# Designing a minibinder against a Sigma-W factor

The target is a Sigma-W factor from Gammaproteobacteria, and the sequence used here may cover just one domain. The site is a mostly helical surface with an adjoining loop.

Target sequence: METDEELVRRALKGGNHHYGVLIQRYADYLFGLGMRLTAGNRELAEDISQQSFLKSYSYLKSFDSRKTYKYWLTGIAVNCFKDMIKKEQKYTDLEAGNEPSYVPQLEGNTGFFCLIKPLTEDEKILFTLKYIYDYQVSDLADFLDLKPGTVKSKISRALEKLK

Starting minibinder, 91 residues: DEYREVYKGQLQVQINKYLRSKNPLLREKAKAFLAELEKAAGSAPTGDVDKVDFSGFSESEVKSAYKAFLKLMRKAEKEAYRQEKAKKYYQ

Folding the sequences together gives this model.
């Protein structure tokens, strides 16, 4: 099994095939992340995944190998979420509620989606990345361009909202 | 055609996901879409999206196929949910 770094290196040499392997490797991760960040908004989660792969491909030459590809891709996805929520926040505030649908990949996550719905965008990111994906406070500070103390404070406030 | 491979990879992943769905309506919709994609590509009807020859499609055509598939499956998921609720009333 090729490493992410080897796949990136080959993709940069004109191997579009190898970027396809990265998509296969991380598609479920990005979709799951988007679903959790959006509290179950399927369409927005699909958009986050699509934009994340487009941006990752477009900026592949800028990949910082001091971090893992997964870490780098996660940072892109967080920024995509923030950008899309600003646009969708306006639209979503006018259209209350989501239509029920069957989501077989994420059966058993309905409680989590309801739990985080009252959280702000930053709180959703911090709570999800810390408790579902085990990122450290320093990683979260980097993803959101916040001081570690601010990250800790926001996590504490998110926990108070969740009882 | 800079992003053609990105849309192709995403389409392949999505079709494969629904071909493995435990819900038969979702599997059937994915199979039907793949069959149409195979026809449009002039590819053999293998039932394997990874064997479809996308070389005859432009980036915009692959993007359109990907978005069409997502739209189809979102609609199918709403239908699957309605069918599951209806079963409760007849069982």
């Amino acid at each position: 099994m090729e490493t992410d770094e080897e796949l990136v290196r080959r993709a940069l040499k004109g191997g579009n095939h190898h970027y396809g392997v990265l998509i296969q490797r991380y598609a479920d991760y990005l979709f799951g992340l988007g679903m959790r960040l959006t509290a179950g908004n399927r369409e927005l989660a699909e958009d986050i995944s699509q934009q994340s792969f487009l941006k990752s491909y477009s900026y592949l030459k800028s990949f910082d190998s001091r971090k893992t590809y997964k870490y780098w891709l996660t940072g892109i996805a967080v920024n995509c979420f923030k950008d899309m929520i600003k646009k969708e926040q306006k639209y979503t505030d006018l259209e209350a509620g989501n239509e029920p649908s069957y989501v077989p990949q994420l059966e058993g996550n309905t409680g989590f989606f309801c739990l985080i719905k009252p959280l702000t965008e930053d709180e959703k990111i911090l709570f999800t990345l810390k408790y579902i994906y085990d990122y450290q406070v320093s990683d979260l500070a980097d993803f959101l361009d916040l001081k570690p103390g601010t990250v800790k404070s926001k996590i504490s406030r998110a926990l108070e909202k969740l009882k | 055609d800079e992003y053609r491979e990105v849309y192709k990879g995403q389409l392949q992943v999505q079709i494969n996901k629904y071909l493995r769905s435990k819900n038969p309506l979702l599997r059937e919709k994915a199979k039907a879409f793949l069959a149409e994609l195979e026809k449009a590509a002039g590819s053999a009807p293998t039932g394997d999206v990874d064997k479809v020859d996308f070389s005859g499609f432009s980036e915009s055509e692959v993007k359109s196929a990907y978005k069409a598939f997502l739209k189809l499956m979102r609609k199918a998921e709403k239908e699957a949910y309605r069918q599951e609720k209806a079963k409760k009333y007849y069982q």

Every structure and outcome described here is a prediction, not an experimental measurement.

In the starting design, binder helix 1 lies against target residues that include I23, F53, L54 and Y57. Binder helix 3 runs past the target's Q50 and its charged R42, E43 and E46, then meets the target loop around Y102. Each mutant is made from and compared with the best design so far, called the reference. All changes are in the binder.

Mutant 1. Adding E2→A and L26→M to the binder should make binding weaker. In the reference, E2 rests against target Y57, and L26, in helix 2, against target Y102. The mutant cannot be placed reliably on the target, so its contacts are unknown and either change could be responsible. The starting design remains the reference.

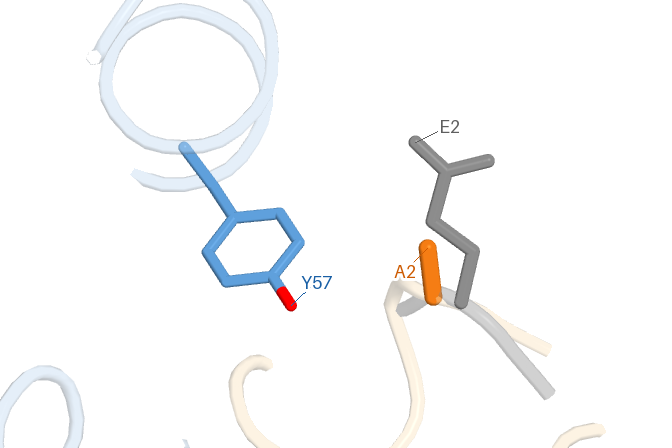
E2→A beside target Y57, with the old side chain in gray, the new one in orange and the target in blue. Only one of the repeated predictions is pictured each time, with dashes for its possible hydrogen bonds; some don't hold up in repeat predictions, and the text doesn't count them.

Mutant 2. According to the prediction, K17→L with Y66→K makes the binder much worse at holding the target. K17, in helix 1, hydrogen-bonds to target Q105, while Y66, in helix 3, lies against target Q50. A leucine side chain cannot form that bond, and lysine lacks tyrosine's flat ring. Either loss could matter, but there is no dependable structure to examine, and both changes are dropped.

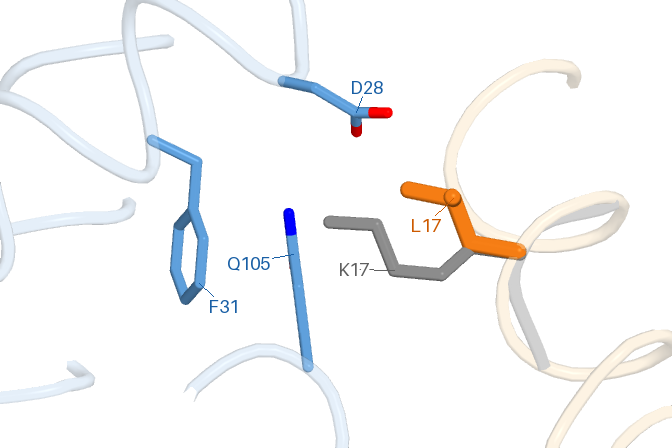
K17→L overlaid on the earlier design's pose, with target D28, F31 and Q105.

Mutant 3. With Y3→K and Y66→S, predicted affinity for the target is roughly maintained. Y3, in helix 1, contacts target L54 and Y57 and hydrogen-bonds to target S58, whereas lysine keeps only the L54 contact. S66 makes no lasting contact, and the binder also gives up some of its hold on the target loop. A new hydrogen bond from binder Q10 to target Q50 may compensate, though the contacts do not fully explain the tolerance. The reference is unchanged.

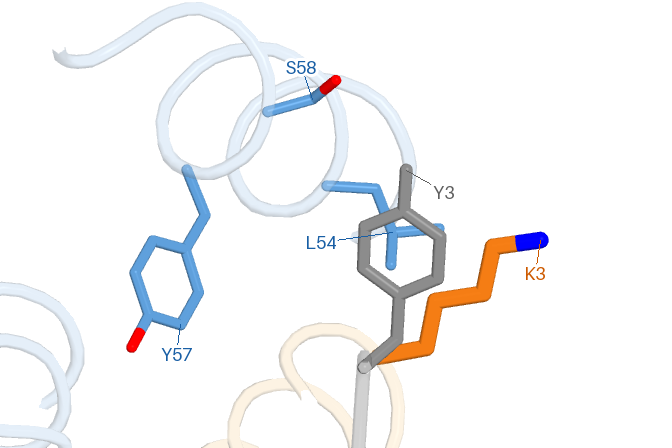
Y3→K with target L54, Y57 and S58.

Mutant 4. The changes are Y3→F and Q10→N, and the result is a predicted far looser binder than the reference. Phenylalanine lacks the hydroxyl that Y3 offers target S58. Q10, further along helix 1, touches target F53, and asparagine is a carbon shorter. No trustworthy bound arrangement emerges, and this pair alone cannot tell us which change is costly. Neither is kept.

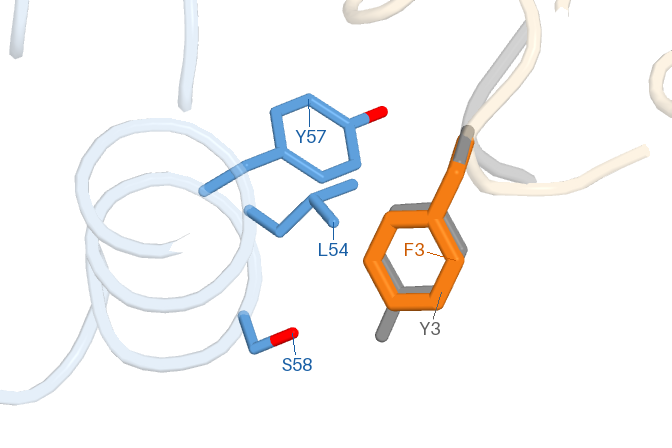
Y3→F with target L54, Y57 and S58.

Mutant 5. Applied to the reference, Q10→M is predicted to favor binding strongly. Where glutamine touches only target F53, methionine reaches target I23 and Q50 as well. The likely reason for the gain is that a flexible, nonpolar side chain suits the greasy surface of I23 and F53 better than an amide, which is costly to remove from water. Binder K17 loses contact with target Q105, apparently an affordable price. This mutant becomes the reference.

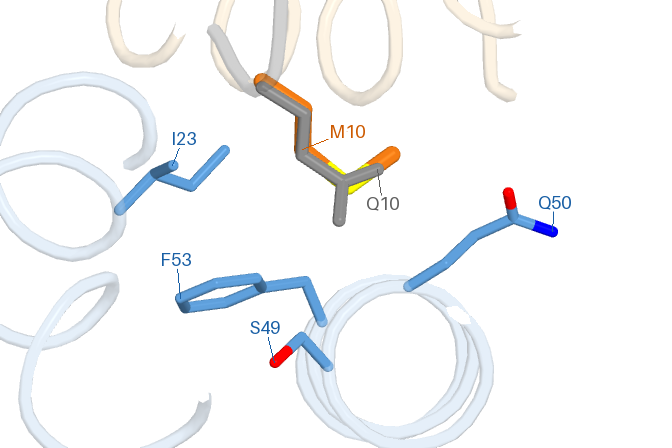
Q10→M among target I23, S49, Q50 and F53.

Mutant 6. G9→F is expected to leave the binder about equally good. Glycine, in helix 1, only grazes target I23, while phenylalanine lies against target N16, G20 and I23. There seems to be room for a ring here, but extra contact does not necessarily bring a benefit. The reference keeps glycine.

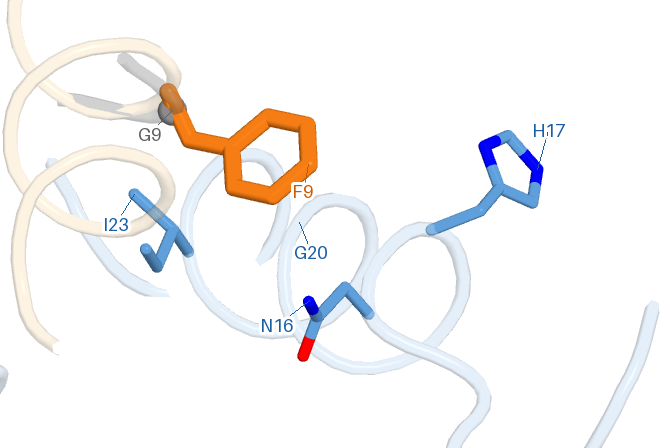
G9→F with target N16, H17, G20 and I23.

Mutant 7. Introducing M73→D should make binding much weaker. M73, in helix 3, has no persistent contact with the target. Aspartate gains a salt bridge to target R42 but also sits close to the negatively charged target E46. Repulsion, perhaps with the cost of partly burying a charge, plausibly outweighs the bridge, so a new charge should be judged against all its neighbors. Methionine stays.

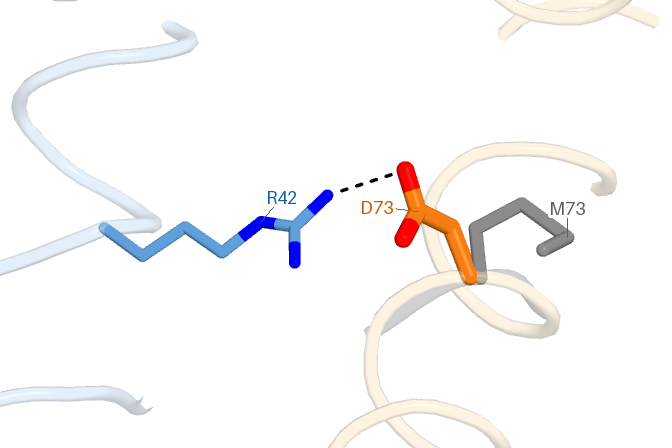
M73→D beside target R42.

Mutant 8. According to the prediction, M10→Q with E61→S makes the binder far worse at holding the target. The restored glutamine touches target Q50 and F53 but not I23, and binder R74 loses its salt bridge to target E43. Position 61, in helix 3, makes no lasting target contact with either side chain. Since mutant 5 isolates the opposite change at position 10, losing methionine is the probable cause. The reference stands.

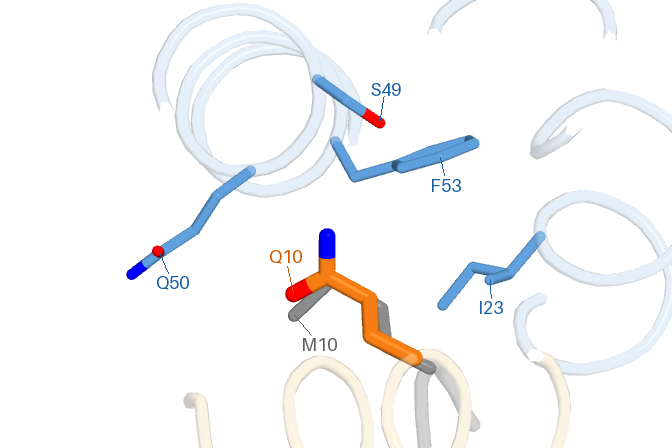
M10→Q among target I23, S49, Q50 and F53.

Mutant 9. The L70→V mutant's computed affinity decreases sharply. L70, in helix 3, rests against target E46. The shorter valine loses that contact, and the salt bridge between binder R74 and target E46 disappears too. Leucine's reach may help seat this stretch of helix, and valine is also less favorable in helices generally. Leucine is retained.

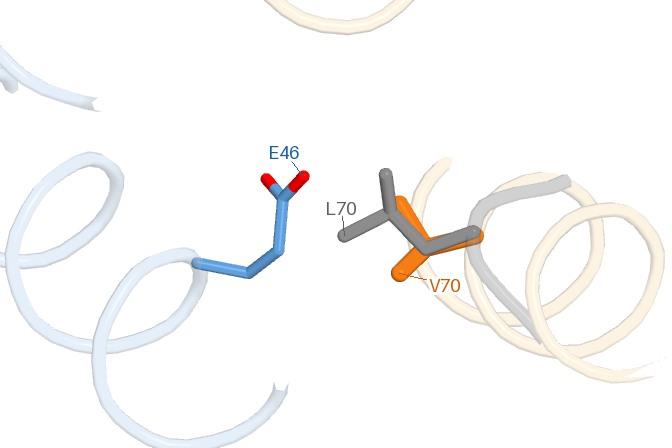
L70→V beside target E46.

Mutant 10. Here K31→R and E77→S are evaluated together, giving a predicted tighter binder than the reference. Position 31, in helix 2, has no steady partner on the target before or after. In helix 3, the salt bridge from E77 to target R42 gives way to a hydrogen bond from serine. The backbone at position 77 also regains a hydrogen bond to the backbone of target Y102, seen in the starting design. A smaller side chain may let the target loop settle closer, but neither change is tested alone. Both enter the reference, alongside M10.

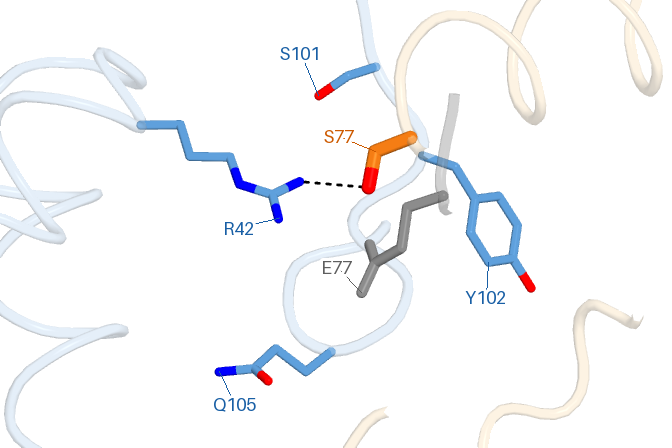
E77→S with target R42, S101, Y102 and Q105.

Mutant 11. Applied to the reference, Y7→M with L26→Q is predicted to disfavor binding heavily. Y7, in helix 1, lies across target Q50 and L54, and L26 meets target Y102. The changes remove an aromatic ring at one position and introduce a polar group at the other. Either could spoil the packing, but the mutant's placement is too uncertain to show how. Both are discarded.

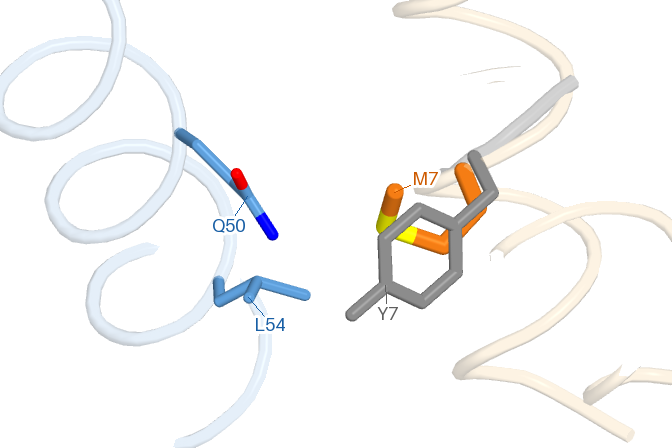
Y7→M with target Q50 and L54.

Mutant 12. Y66→S is expected to leave the design a weaker binder. Serine replaces the ring's packing against target Q50 with a hydrogen bond. Meanwhile, binder Y7 and K67 lose their contacts with Q50, and binder Y3 loses its hydrogen bond to target S58. Gains elsewhere, including a salt bridge from binder R74 to target D47, apparently fall short. The same change is tolerated in mutant 3, so its effect seems to depend on the surrounding sequence. Tyrosine stays.

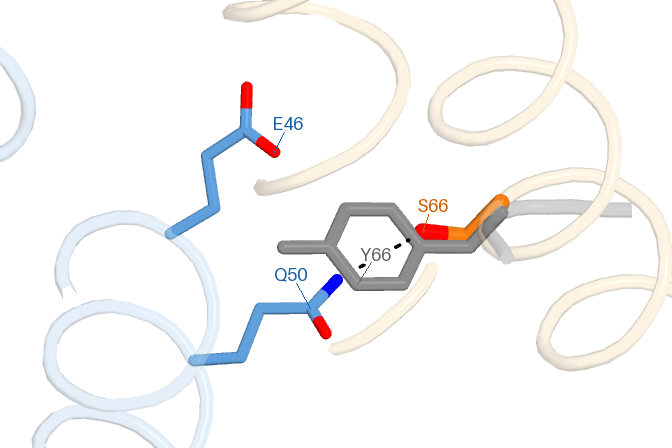
Y66→S with target E46 and Q50.

Mutant 13. Adding E5→T to the binder should make little difference to binding. E5, in helix 1, touches target N16, and threonine keeps that contact while adding a hydrogen bond. Such a bond may earn little because it replaces bonds to water. The change is not carried forward.

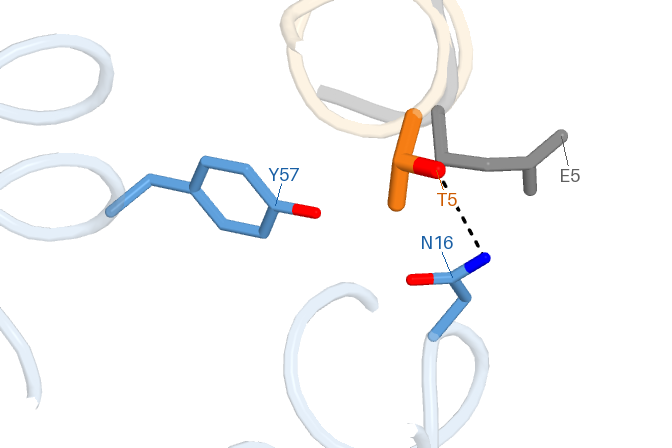
E5→T with target N16 and Y57.

Mutant 14. According to the prediction, K17→S with M73→D makes the binder much worse at holding the target. In the current reference, K17 hydrogen-bonds to target Q105 and M73 just brushes target R42. The mutant has no reliable bound structure. M73→D is very damaging by itself in mutant 7 and could account for this result, leaving the effect of K17→S unknown. Neither is adopted.

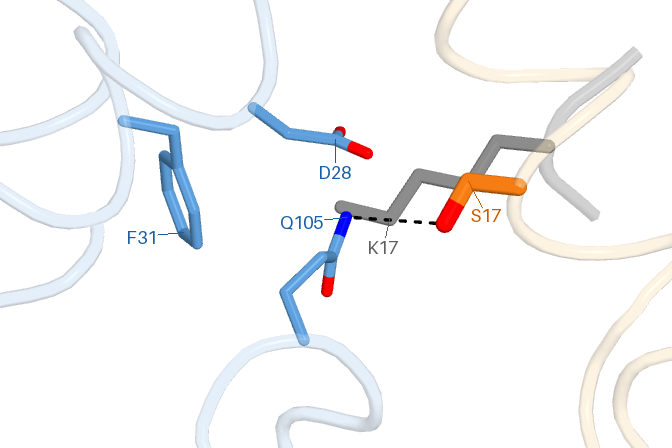
K17→S with target D28, F31 and Q105.

Mutant 15. The Y3→F mutant's modelled affinity is essentially maintained. The ring still lies against target L54 and Y57, and only the hydrogen bond to target S58 goes, so the hydroxyl appears dispensable. This points toward Q10→N as the trouble in mutant 4, although the reference has changed since then. Y3 remains in place.

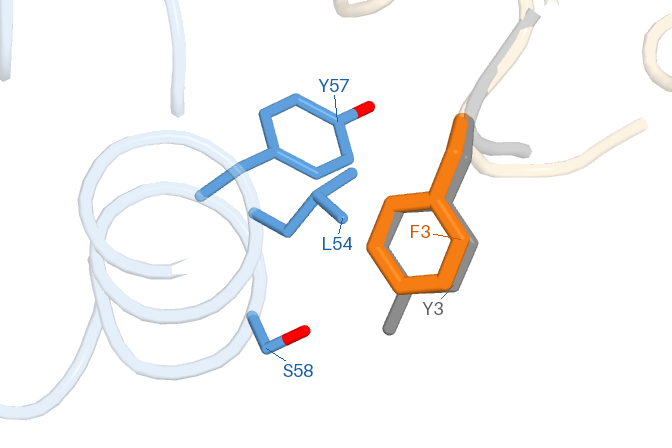
Y3→F beside target L54, Y57 and S58.

Mutant 16. The pair evaluated is Y7→H and K17→Y, and the result is a predicted far looser binder than the reference. Histidine keeps the contacts with target Q50 and L54 and adds a hydrogen bond to Q50. Like lysine, Y17 hydrogen-bonds to target Q105, and it also bonds to that residue's backbone and lies against target P104 and Q105. Binder M10 gains target S49, while binder V13 loses target I23. These mostly richer contacts do not explain the outcome, and the pair is dropped.

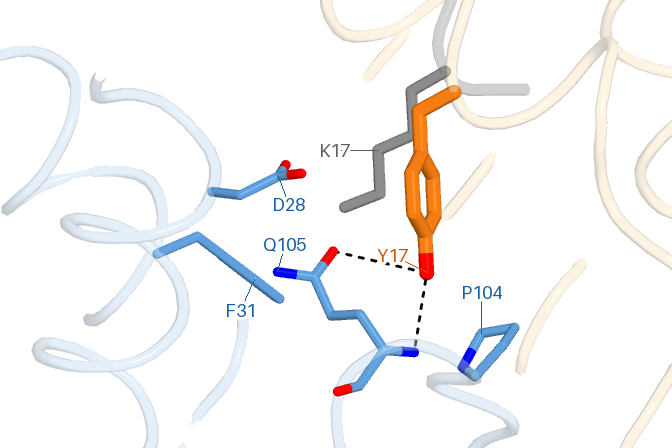
K17→Y with target D28, F31, P104 and Q105.

Mutant 17. Applied to the reference, N23→V is predicted to be about neutral for binding. This binder residue sits in the loop between helices 1 and 2, and both side chains lean on target Y102. Modest bulk seems sufficient here, whether polar or nonpolar. The reference keeps asparagine.

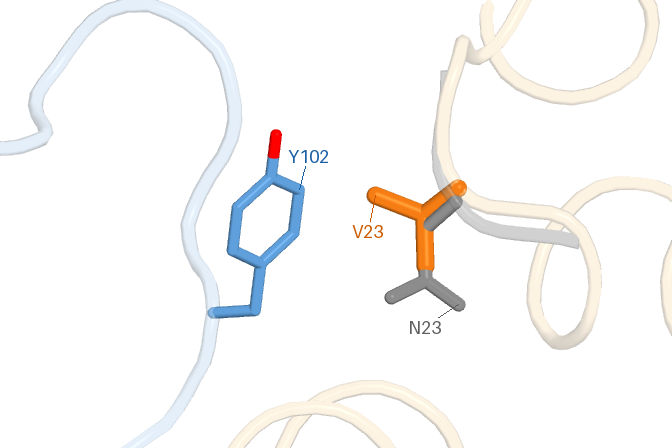
N23→V beside target Y102.

Mutant 18. G9→A with R74→L is expected to leave the design a weaker binder. Alanine makes firmer contact than glycine with target I23. In helix 3, leucine still touches target R42 and E43 but loses arginine's salt bridges to target E43 and E46. Elsewhere, binder K78 gains target S101 and binder V6 loses target F53. Because position 9 tolerates even phenylalanine, the lost charge is the likelier cause, though it is not tested alone. Neither change is kept.

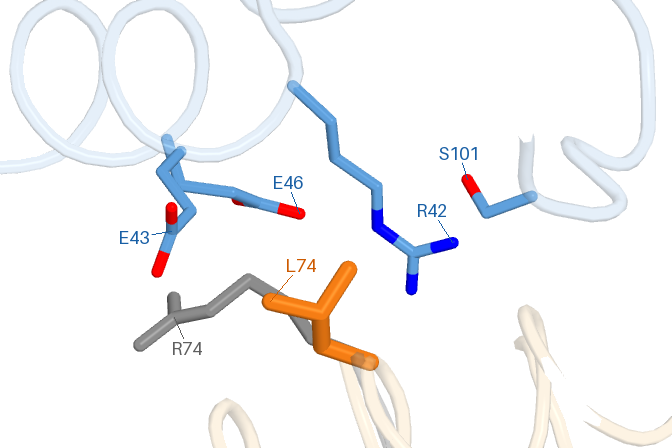
R74→L with target R42, E43, E46 and S101.

The best design overall is mutant 10, which carries Q10→M, K31→R and E77→S. It is predicted to bind far better than the starting design, and its interface is modelled with confidence.

Final sequence: DEYREVYKGMLQVQINKYLRSKNPLLREKARAFLAELEKAAGSAPTGDVDKVDFSGFSESEVKSAYKAFLKLMRKASKEAYRQEKAKKYYQ

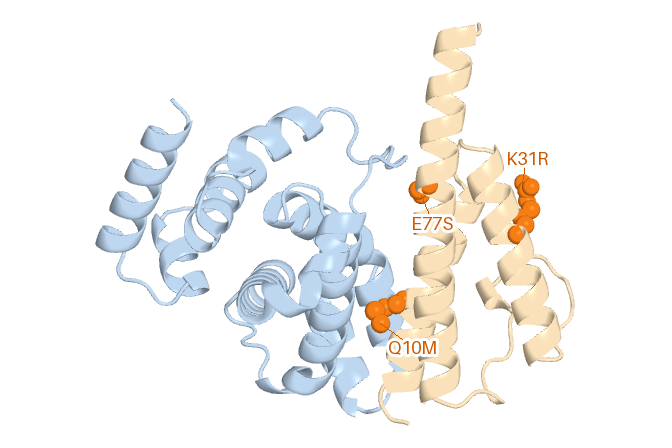
The whole final complex, with the target in pale blue, the binder in pale orange and side chains that differ from the start as orange spheres.

Along binder helix 1, the predictions favor nonpolar coverage of target I23, F53, L54 and Y57. The clearest preference is for methionine over glutamine at binder position 10, with V6 and Y7 packing nearby. Keeping Y7 is prudent, although its replacements come only in paired changes. Binder positions 3, 5 and 9, and loop position 23, accept other side chains without evident gain.

Along binder helix 3, the predictions favor tyrosine at 66 against target Q50, leucine at 70 against target E46, and probably arginine at 74 to pair with target E43 and E46. Serine at 77, favored in company with binder R31, links target R42 and the backbone of target Y102, while binder Y81 covers the target loop. The changes to avoid are a polar amide at 10, a small residue at 66 in this background, a shorter side chain at 70 and a negative charge at 73. Extra contacts alone are a poor guide to predicted affinity, so each side chain needs to suit its whole neighborhood on the target.